# A minibinder against the TRAP transporter protein DctP

The starting design was an 80-residue helical minibinder that laid its second helix across DctP, the substrate-binding protein of a TRAP transporter from Alphaproteobacteria.

Target sequence: MKHTLKAAFIVASTLLPASQALAQDDPIVWRMSSYAGETWGLWKNIVEPFTNRVNQLSEGRLVIEPYPVGVLAPATQNYEAVLDGTADAAMITPLYAVNEDPANTFYAGHPGGMGPETMLYWLYEGGGQDLLTEFKRDTLGLHSLVGGVVGTELWHSHKEINSVEDLKGLKFRAAGGWASILADEFGAAPVFVTGSEVYQMLDRGGVDVAEWSGPADNQIAGLQKAAKFIIGPGLHFPAGINEFIVKQETWDALPDDLKDVVTTAAKLAVFESYLQSGMQDIVAMEELKAGDNTMEVLPKEVTDAITAAGRTWAMAKAEEQAADGNDWMEKIGESYFAFQDLYADGTSYKHIDGK

Starting design: SLKSIIEVMRSLKAKGATAEQMQEFYTDFKMFLGFDDSDDVKELIKLAKNVINAARNGESEEKVKELQQAFIDKAEEVDQ

This is the structural model for those sequences.
Amino acid sequence: MKHTLKAAFIVASTLLPASQALAQDDPIVWRMSSYAGETWGLWKNIVEPFTNRVNQLSEGRLVIEPYPVGVLAPATQNYEAVLDGTADAAMITPLYAVNEDPANTFYAGHPGGMGPETMLYWLYEGGGQDLLTEFKRDTLGLHSLVGGVVGTELWHSHKEINSVEDLKGLKFRAAGGWASILADEFGAAPVFVTGSEVYQMLDRGGVDVAEWSGPADNQIAGLQKAAKFIIGPGLHFPAGINEFIVKQETWDALPDDLKDVVTTAAKLAVFESYLQSGMQDIVAMEELKAGDNTMEVLPKEVTDAITAAGRTWAMAKAEEQAADGNDWMEKIGESYFAFQDLYADGTSYKHIDGK
Amino acid sequence: SLKSIIEVMRSLKAKGATAEQMQEFYTDFKMFLGFDDSDDVKELIKLAKNVINAARNGESEEKVKELQQAFIDKAEEVDQ
């Protein structure tokens, strides 16, 4: 009886209507708000590839529609937009949330913290992504996925920095926890300058030093023309993430195979964008080295001082948070610094001194 | 010190800043604050949000400047 029904051309006829009905099911659609503009590297290297990959791998069952900054929400209001349903998802930087919960610092380029390679190992092999997921779920009711890793940045300076003392009184265009550490630990003078004004402020001598982004972005902004010295590593921002967020209940309602699609697409966006952005920085550095600037490396004395200041600041802040009933900064910070040390020790064979 | 923040907002007020320029200011301001979670900083963030929302919603230039001045006044108070 089963074989007589399959032996006829009837199988094709009876399956076509059912297949057409299934093909006409409406897709799940997420409107994703991005803090990036359409012309940004983050849009081209992270937002577009991620959303296109989800559509491709889900075979159209989940469509994520990306929206540039300002369309669904302002750059710094994407958490609110997801929580109130203005957007279904967002791409964000935890850097905007550090002053709301300082545990975000470990995903936002903690001064003296992990470089990009160490961050990748920590996120996927050291428990870093699992901690992020738990943190955002338990504190915000959001499911968070790492969608990109960015770093390491540079300094553009009118002055050499050869010692910790050289930081004292230095007018430094700064952002993040770095501005606090500059003032409190080094006696520097952090200066607020908007991104669009960084070039002019540096060029006019309104600041002695500016940080902004990595080599490629800084070259496009012309910062190499504003100050003689290019100084690295920019340990003010060694590496941070971009994250994709949705409400936890929206995530939980997603079929398991679509959760796997989104998770896979996010990890692939991290890998591809890291390599693409890394190559853009490599090319930019080669061009900068061939130009009129003096390339300098921060002395070990200075990099050690920044690393120590960053840890001291984070540990003190974590104790304040824990005393106030929030132990997330302590929990994540213990994992973060232990892994940073493990990685440095475990990879020391890769670095031959004096070579 | 909040002096550089105050000077930037004064410049934006004098020029009649666009919603895009106010969004850039707010984004960079939040990043500049770093770990500071004091009540004064939370109030400054709220005042800056009021400027952006007014500018984005197309409220009058006079209203936007009034909100910018409220931010400046609070920032000067905190800077003391």
């Amino acid at each position: 009886m089963k074989h007589t029904l399959k032996a006829a051309f009837i199988v094709a006829s009876t399956l076509l209507p059912a297949s057409q009905a299934l093909a006409q099911d409406d897709p799940i659609v997420w409107r994703m708000s991005s803090y990036a503009g359409e012309t940004w590297g983050l849009w081209k290297n992270i937002v577009e590839p991620f959303t296109n990959r989800v559509n491709q791998l889900s075979e159209g069952r989940l469509v994520i529609e990306p929206y540039p900054v300002g369309v669904l929400a302002p750059a710094t209001q994407n958490y609110e937009a997801v929580l109130d349903g203005t957007a279904d998802a967002a791409m964000i930087t935890p850097l905007y949330a550090v002053n709301e919960d300082p545990a975000n610092t470990f995903y936002a380029g903690h001064p003296g913290g992990m470089g990009p390679e160490t961050m990748l190992y920590w996120l996927y092999e050291g428990g870093g992504q699992d901690l992020l997921t738990e943190f955002k779920r338990d504190t915000l009711g959001l499911h968070s996925l790492v969608g990109g890793v960015v770093g390491t940045e540079l300094w553009h300076s009118h002055k050499e920095i050869n010692s910790v003392e050289d930081l004292k009184g230095l007018k430094f265009r700064a952002a993040g926890g770095w501005a606090s550490i500059l003032a409190d630990e080094f006696g520097a003078a952090p200066v607020f300058v908007t991104g669009s004004e960084v070039y002019q402020m540096l060029d006019r001598g309104g600041v002695d030093v500016a940080e902004w982004s990595g080599p490629a972005d800084n070259q496009i902004a012309g910062l190499q023309k504003a100050a003689k010295f290019i100084i690295g590593p920019g340990l003010h921002f060694p590496a941070g993430i971009n994250e994709f967020i949705v409400k936890q209940e929206t995530w939980d309602a997603l079929p398991d195979d679509l959760k796997d699609v989104v998770t896979t697409a996010a990890k692939l966006a991290v890998f591809e964008s890291y390599l693409q952005s890394g190559m853009q920085d490599i090319v930019a550095m080669e061009e900068l080295k061939a130009g009129d600037n003096t390339m300098e490396v921060l002395p070990k004395e200075v990099t050690d001082a920044i690393t120590a200041a960053g840890r001291t600041w984070a540990m003190a802040k974590a104790e304040e948070q824990a005393a106030d009933g929030n132990d997330w900064m302590e929990k994540i910070g213990e994992s973060y610094f232990a892994f940073q040390d493990l990685y440095a020790d475990g990879t020391s064979y890769k670095h031959i001194d004096g070579k | 010190s909040l002096k550089s923040i105050i000077e930037v907002m004064r410049s934006l007020k004098a020029k009649g800043a666009t919603a895009e320029q106010m969004q850039e200011f707010y984004t960079d301001f939040k990043m500049f604050l770093g770990f500071d979670d004091s009540d004064d900083v939370k109030e400054l963030i709220k005042l800056a949000k009021n400027v952006i929302n007014a500018a984005r919603n197309g409220e009058s230039e006079e209203k936007v400047k009034e909100l910018q001045q409220a931010f400046i006044d609070k920032a000067e108070e905190v800077d003391q």

Binder residues from helices 1 and 2 surrounded the target's F192. The loop after helix 2 reached the target's V98 and W313, while helix 3 met P74 and E80. All structures and shifts in binding were computed, and none was checked by experiment.

Each variant carried replacements in the template, meaning the best binder so far.

## Around the target's F192

The first variant, F32M, was inferior to the starting design by the score. In helix 2, F32 had rested against the target's A179, P190, V191 and F192. Methionine kept only A179 and F192, suggesting that a slim, flexible chain covered this patch less well than a ring.

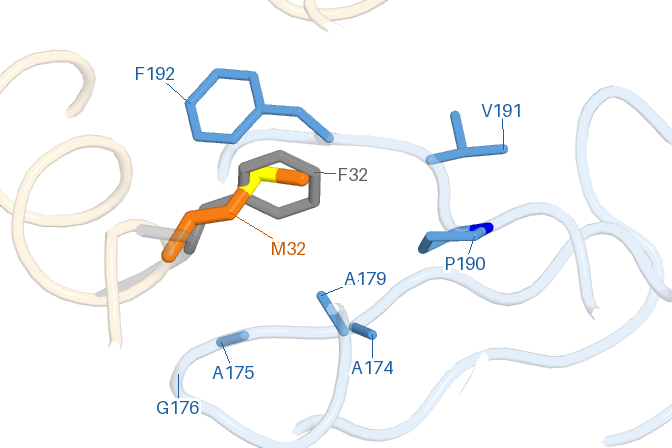
F32M near the target's A179 and P190 to F192, with the old side chain gray, the new one orange and target residues blue. The close-ups each come from a single predicted structure, whose polar contacts are dashed; some don't hold up in repeat predictions, and the text doesn't count them.

F25I, in the same helix, also scored as inferior. F25 had leaned on the target's F192, whereas the isoleucine variant could not be placed reliably. Hydrophobic character alone was apparently insufficient here.

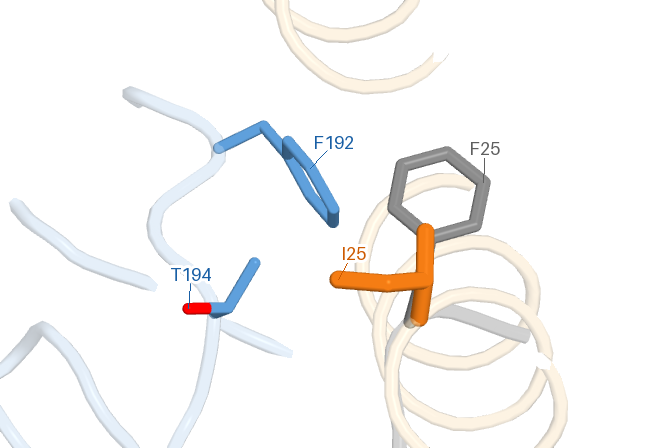
F25I beside the target's F192 and T194.

Combining F25S, F29N and L33H gave a far inferior score. Both phenylalanines had touched the target's F192, and L33 had grazed N99 and S180. No dependable pose emerged. Polar side chains probably disrupted the hydrophobic cluster, although no single replacement could be blamed.

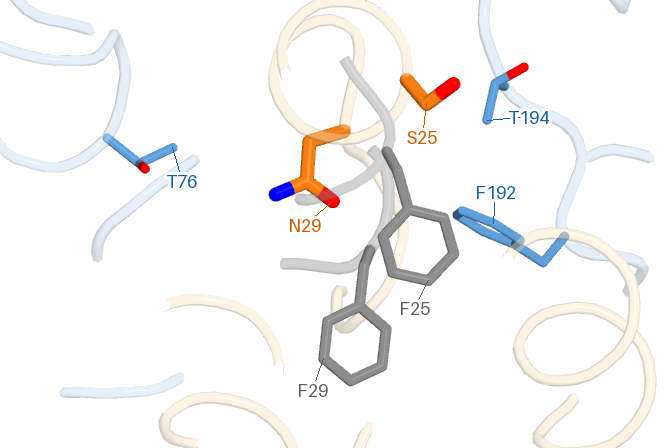
F25S and F29N, laid onto the earlier design's pose, near the target's T76, F192 and T194.

## Helix 2 and its flanking loops

G16A, Q23S and T27A together left the score about level, and the template stayed. Loop position 16 had no lasting target contact in either form. Q23 had brushed the target's P74, A75 and T76, while serine brushed only P74. Position 27 lost the target's T76 but kept Y96. The lost contacts seemed to matter little.

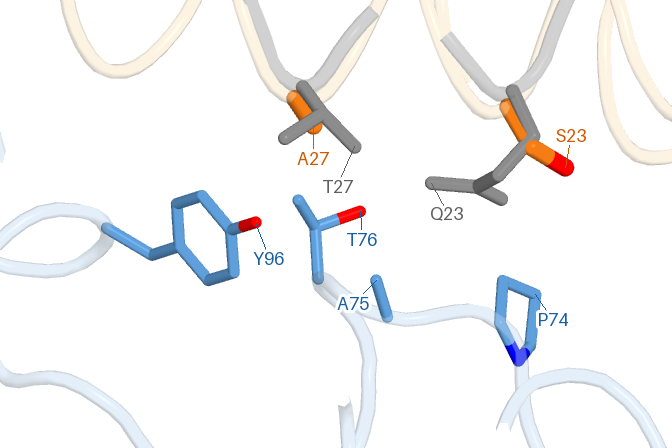
T27A and Q23S with the target's P74, T76 and Y96.

G34A was far superior by the score and became the template. Glycine, in the loop after helix 2, had formed a backbone hydrogen bond with the target's N99. Alanine kept it and added packing against V98 and G176, although the binder's F35 lost contact with the target's T105. The methyl group plausibly filled a small gap, and it may also have steadied the loop.

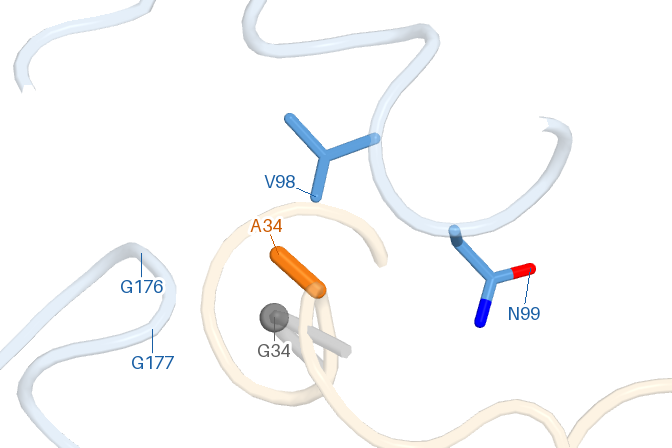
G34A among the target's V98, N99, G176 and G177.

A variant with Q23L, E24H and I45L proved far inferior to this template. Q23 had lain against the target's P74, E24 had hydrogen-bonded to S196, and I45 in helix 3 had just reached N99. Losing the glutamate's bonds was one possible cause, but the variant's placement was too uncertain to tell.

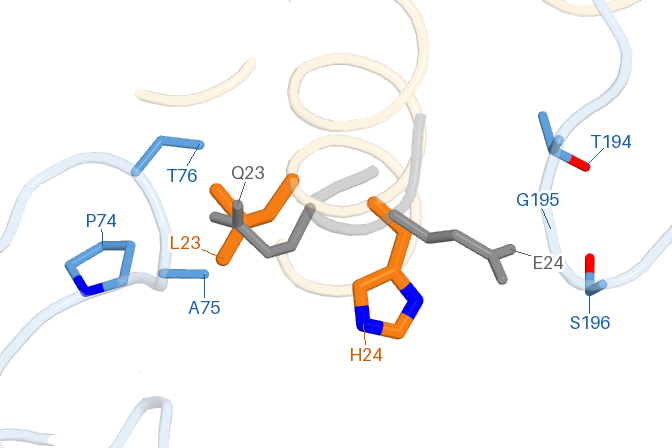
Q23L and E24H near the target's P74, T194 and S196.

## Helix 1 and the loop beside the target's W313

With I5F, the score was far inferior. I5 had reached from helix 1 to the target's F192, and the variant had no trustworthy pose. A bulky ring may have crowded a cluster already rich in phenylalanines.

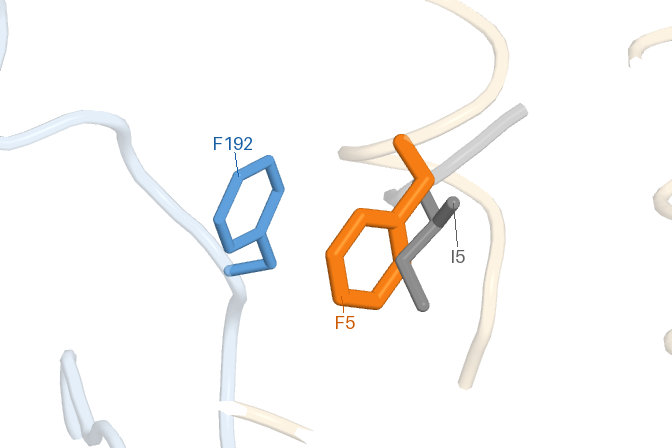
I5F next to the target's F192.

I5V, Q23E and F35W were jointly superior by the score, and all three were carried forward. V5 still touched the target's F192, and E23 still touched P74. In the loop, tryptophan gave up the target's V98 and gained H110, retaining P111, G177, S180, I181 and W313. Its broader ring may have fitted that surface better, but its contribution was not isolated.

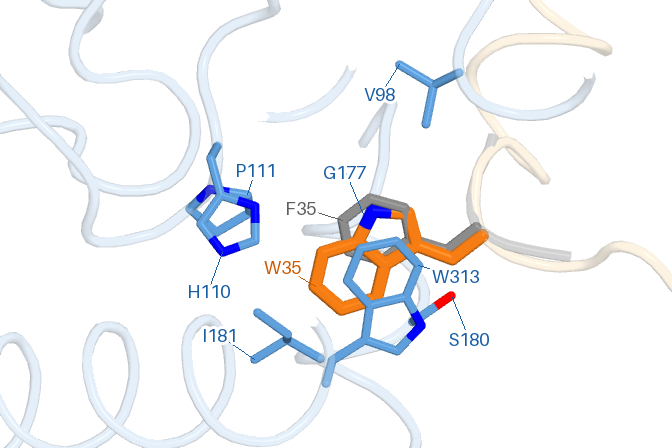
F35W with the target's V98, H110, P111, I181 and W313.

## Along helix 2 and out to the rim

F32E scored as far inferior to the updated template. Glutamate kept the target's F192 but lost A179, P190 and V191. The binder's D28, A34 and W35 also lost their respective contacts with T194, G176 and S180. A charge on this nonpolar patch was probably costly and appeared to unsettle its surroundings.

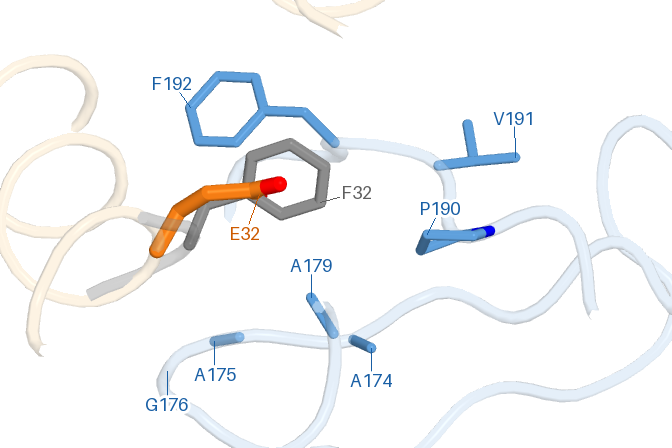
F32E facing the target's A179, P190, V191 and F192.

Y26E, K49R and R56Y produced a comparable score and were not kept. E26 added a hydrogen bond to the target's T76, which tyrosine had simply rested on. In helix 3, R49 preserved contact with the target's Q77 and the salt bridge to E80, adding a bond to the T76 backbone. Position 56 moved from the target's P74 to G70. Elsewhere, the binder's E23 reached A75, and its D28 formed a salt bridge with R173. The new polar contacts may merely have offset the cost of shedding water.

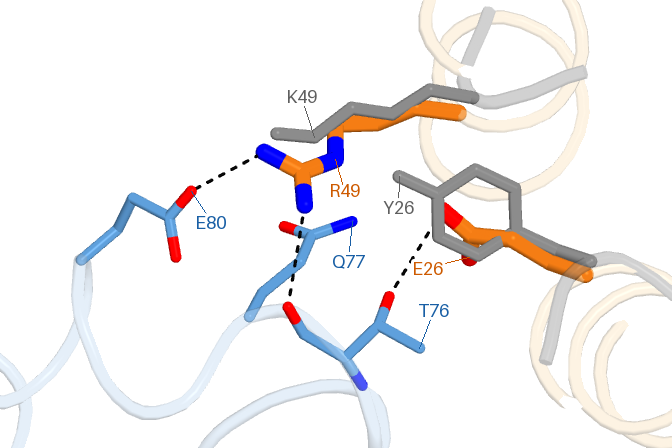
K49R and Y26E beside the target's T76, Q77 and E80.

The variant with E24I, D37Y and R56H was inferior by the score. I24 stayed against the target's T194 but lost the hydrogen bonds to S196. In the loop, Y37 exchanged a salt bridge with the target's K317 for packing on V98, N99, P102 and K317, plus a bond to the V98 backbone. H56 kept the target's P74, and the binder's I45 gained contact with N99. The lost polar interactions may have outweighed the extra packing.

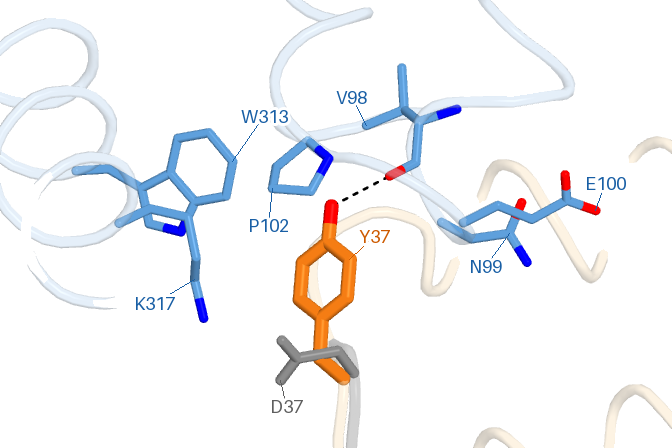
D37Y near the target's V98, N99, P102 and K317.

M31Q was about equal to the template, which kept its methionine. Both side chains lay against the target's L95 and Y96, with the same backbone hydrogen bond to G176, and the binder's E23 gained a bond to the backbone of the target's T76. Similar length and flexibility probably let glutamine stand in.

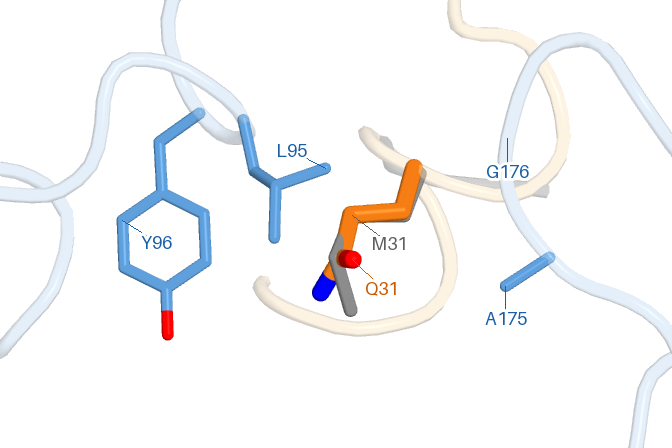
M31Q with the target's L95, Y96 and G176.

An inferior score followed F32S. Of the phenylalanine's target partners, serine reached only F192. Glutamate had done the same with a larger penalty, suggesting that uncovering the patch hurt and that charge made matters worse.

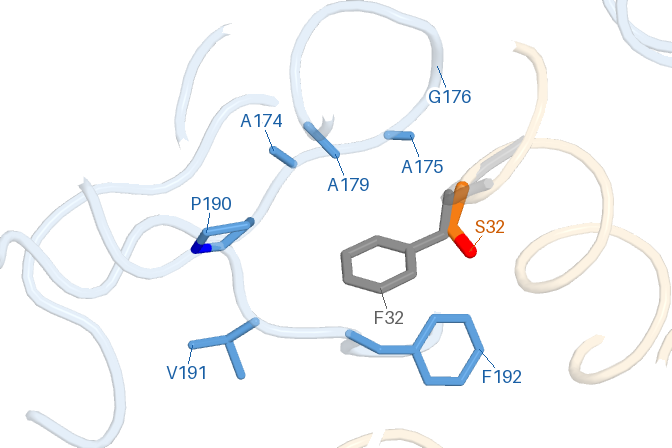
F32S opposite the target's A179, P190, V191 and F192.

E24M came out inferior by the score. Methionine still touched the target's T194 and S196, but lacked the glutamate's hydrogen bonds to the S196 side chain and backbone. This single replacement pointed to those bonds as the useful feature of E24.

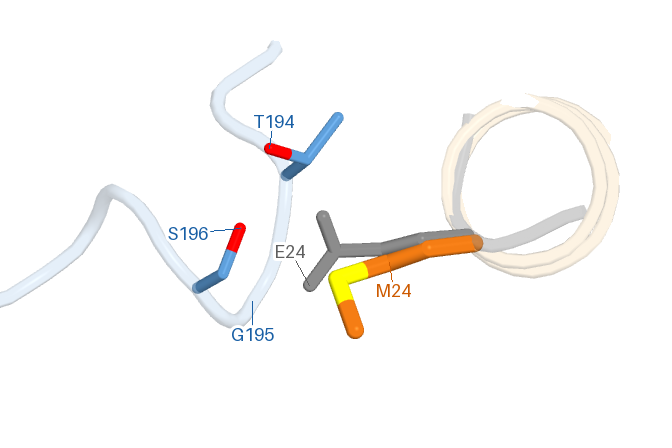
E24M alongside the target's T194, G195 and S196.

Together, E24Y, D28M and M31Y were far inferior by the score. In the template, E24 had bonded to the target's S196, D28 to the G195 backbone, and M31 had lain on L95 and Y96. The variant could not be positioned with confidence. Removing both carboxylates while adding bulk plausibly spoiled the fit, though the effects could not be separated.

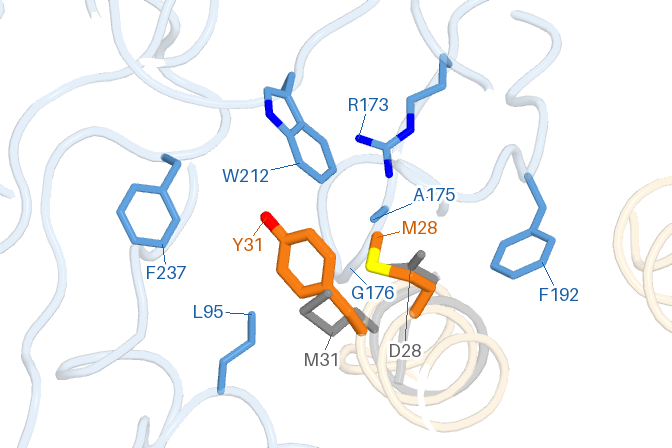
M31Y and D28M near the target's L95, R173, G176 and F192.

I52Y, in helix 3, left the score essentially unchanged and was not retained. Isoleucine had skimmed the target's Q77, whereas tyrosine settled against P74. The binder's S4 gained contact with the target's V191, while its D28 lost T194, so gains and losses may have cancelled.

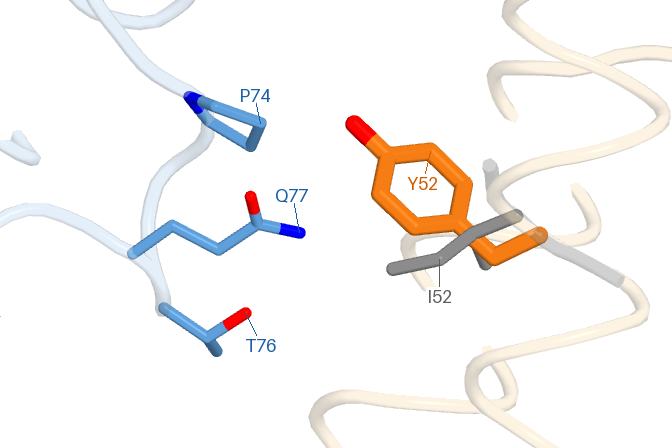
I52Y by the target's P74, T76 and Q77.

## The whole interface

The best design carried I5V, Q23E, G34A and F35W. It was far superior to the start by the score, and its interface was predicted with confidence.

Final design: SLKSVIEVMRSLKAKGATAEQMEEFYTDFKMFLAWDDSDDVKELIKLAKNVINAARNGESEEKVKELQQAFIDKAEEVDQ

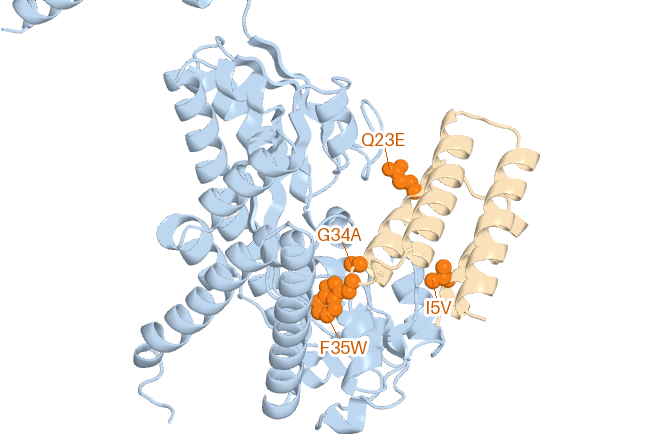
The final complex, with the target pale blue, the binder pale orange and side chains that differ from the start as orange spheres.

The predictions favored a hydrophobic cluster around the target's F192, with phenylalanine at binder positions 25 and 32 and a modest aliphatic residue at 5. F29 belonged to this cluster but was never replaced alone. Beside it, they favored glutamate at 24 to hydrogen-bond with the target's S196. In the binder's loop, alanine at 34, against the target's V98 and G176, gave the clearest gain, while a large aromatic at 35 covered the surface near W313.

Binder positions 26, 27, 49, 52 and 56 tolerated some change, and 31 accepted glutamine, all without evident benefit. The predictions argued against a bulky ring at 5, the loss of hydrogen bonding at 24, and giving up the rings at 25 or 32, especially for a negative charge at 32.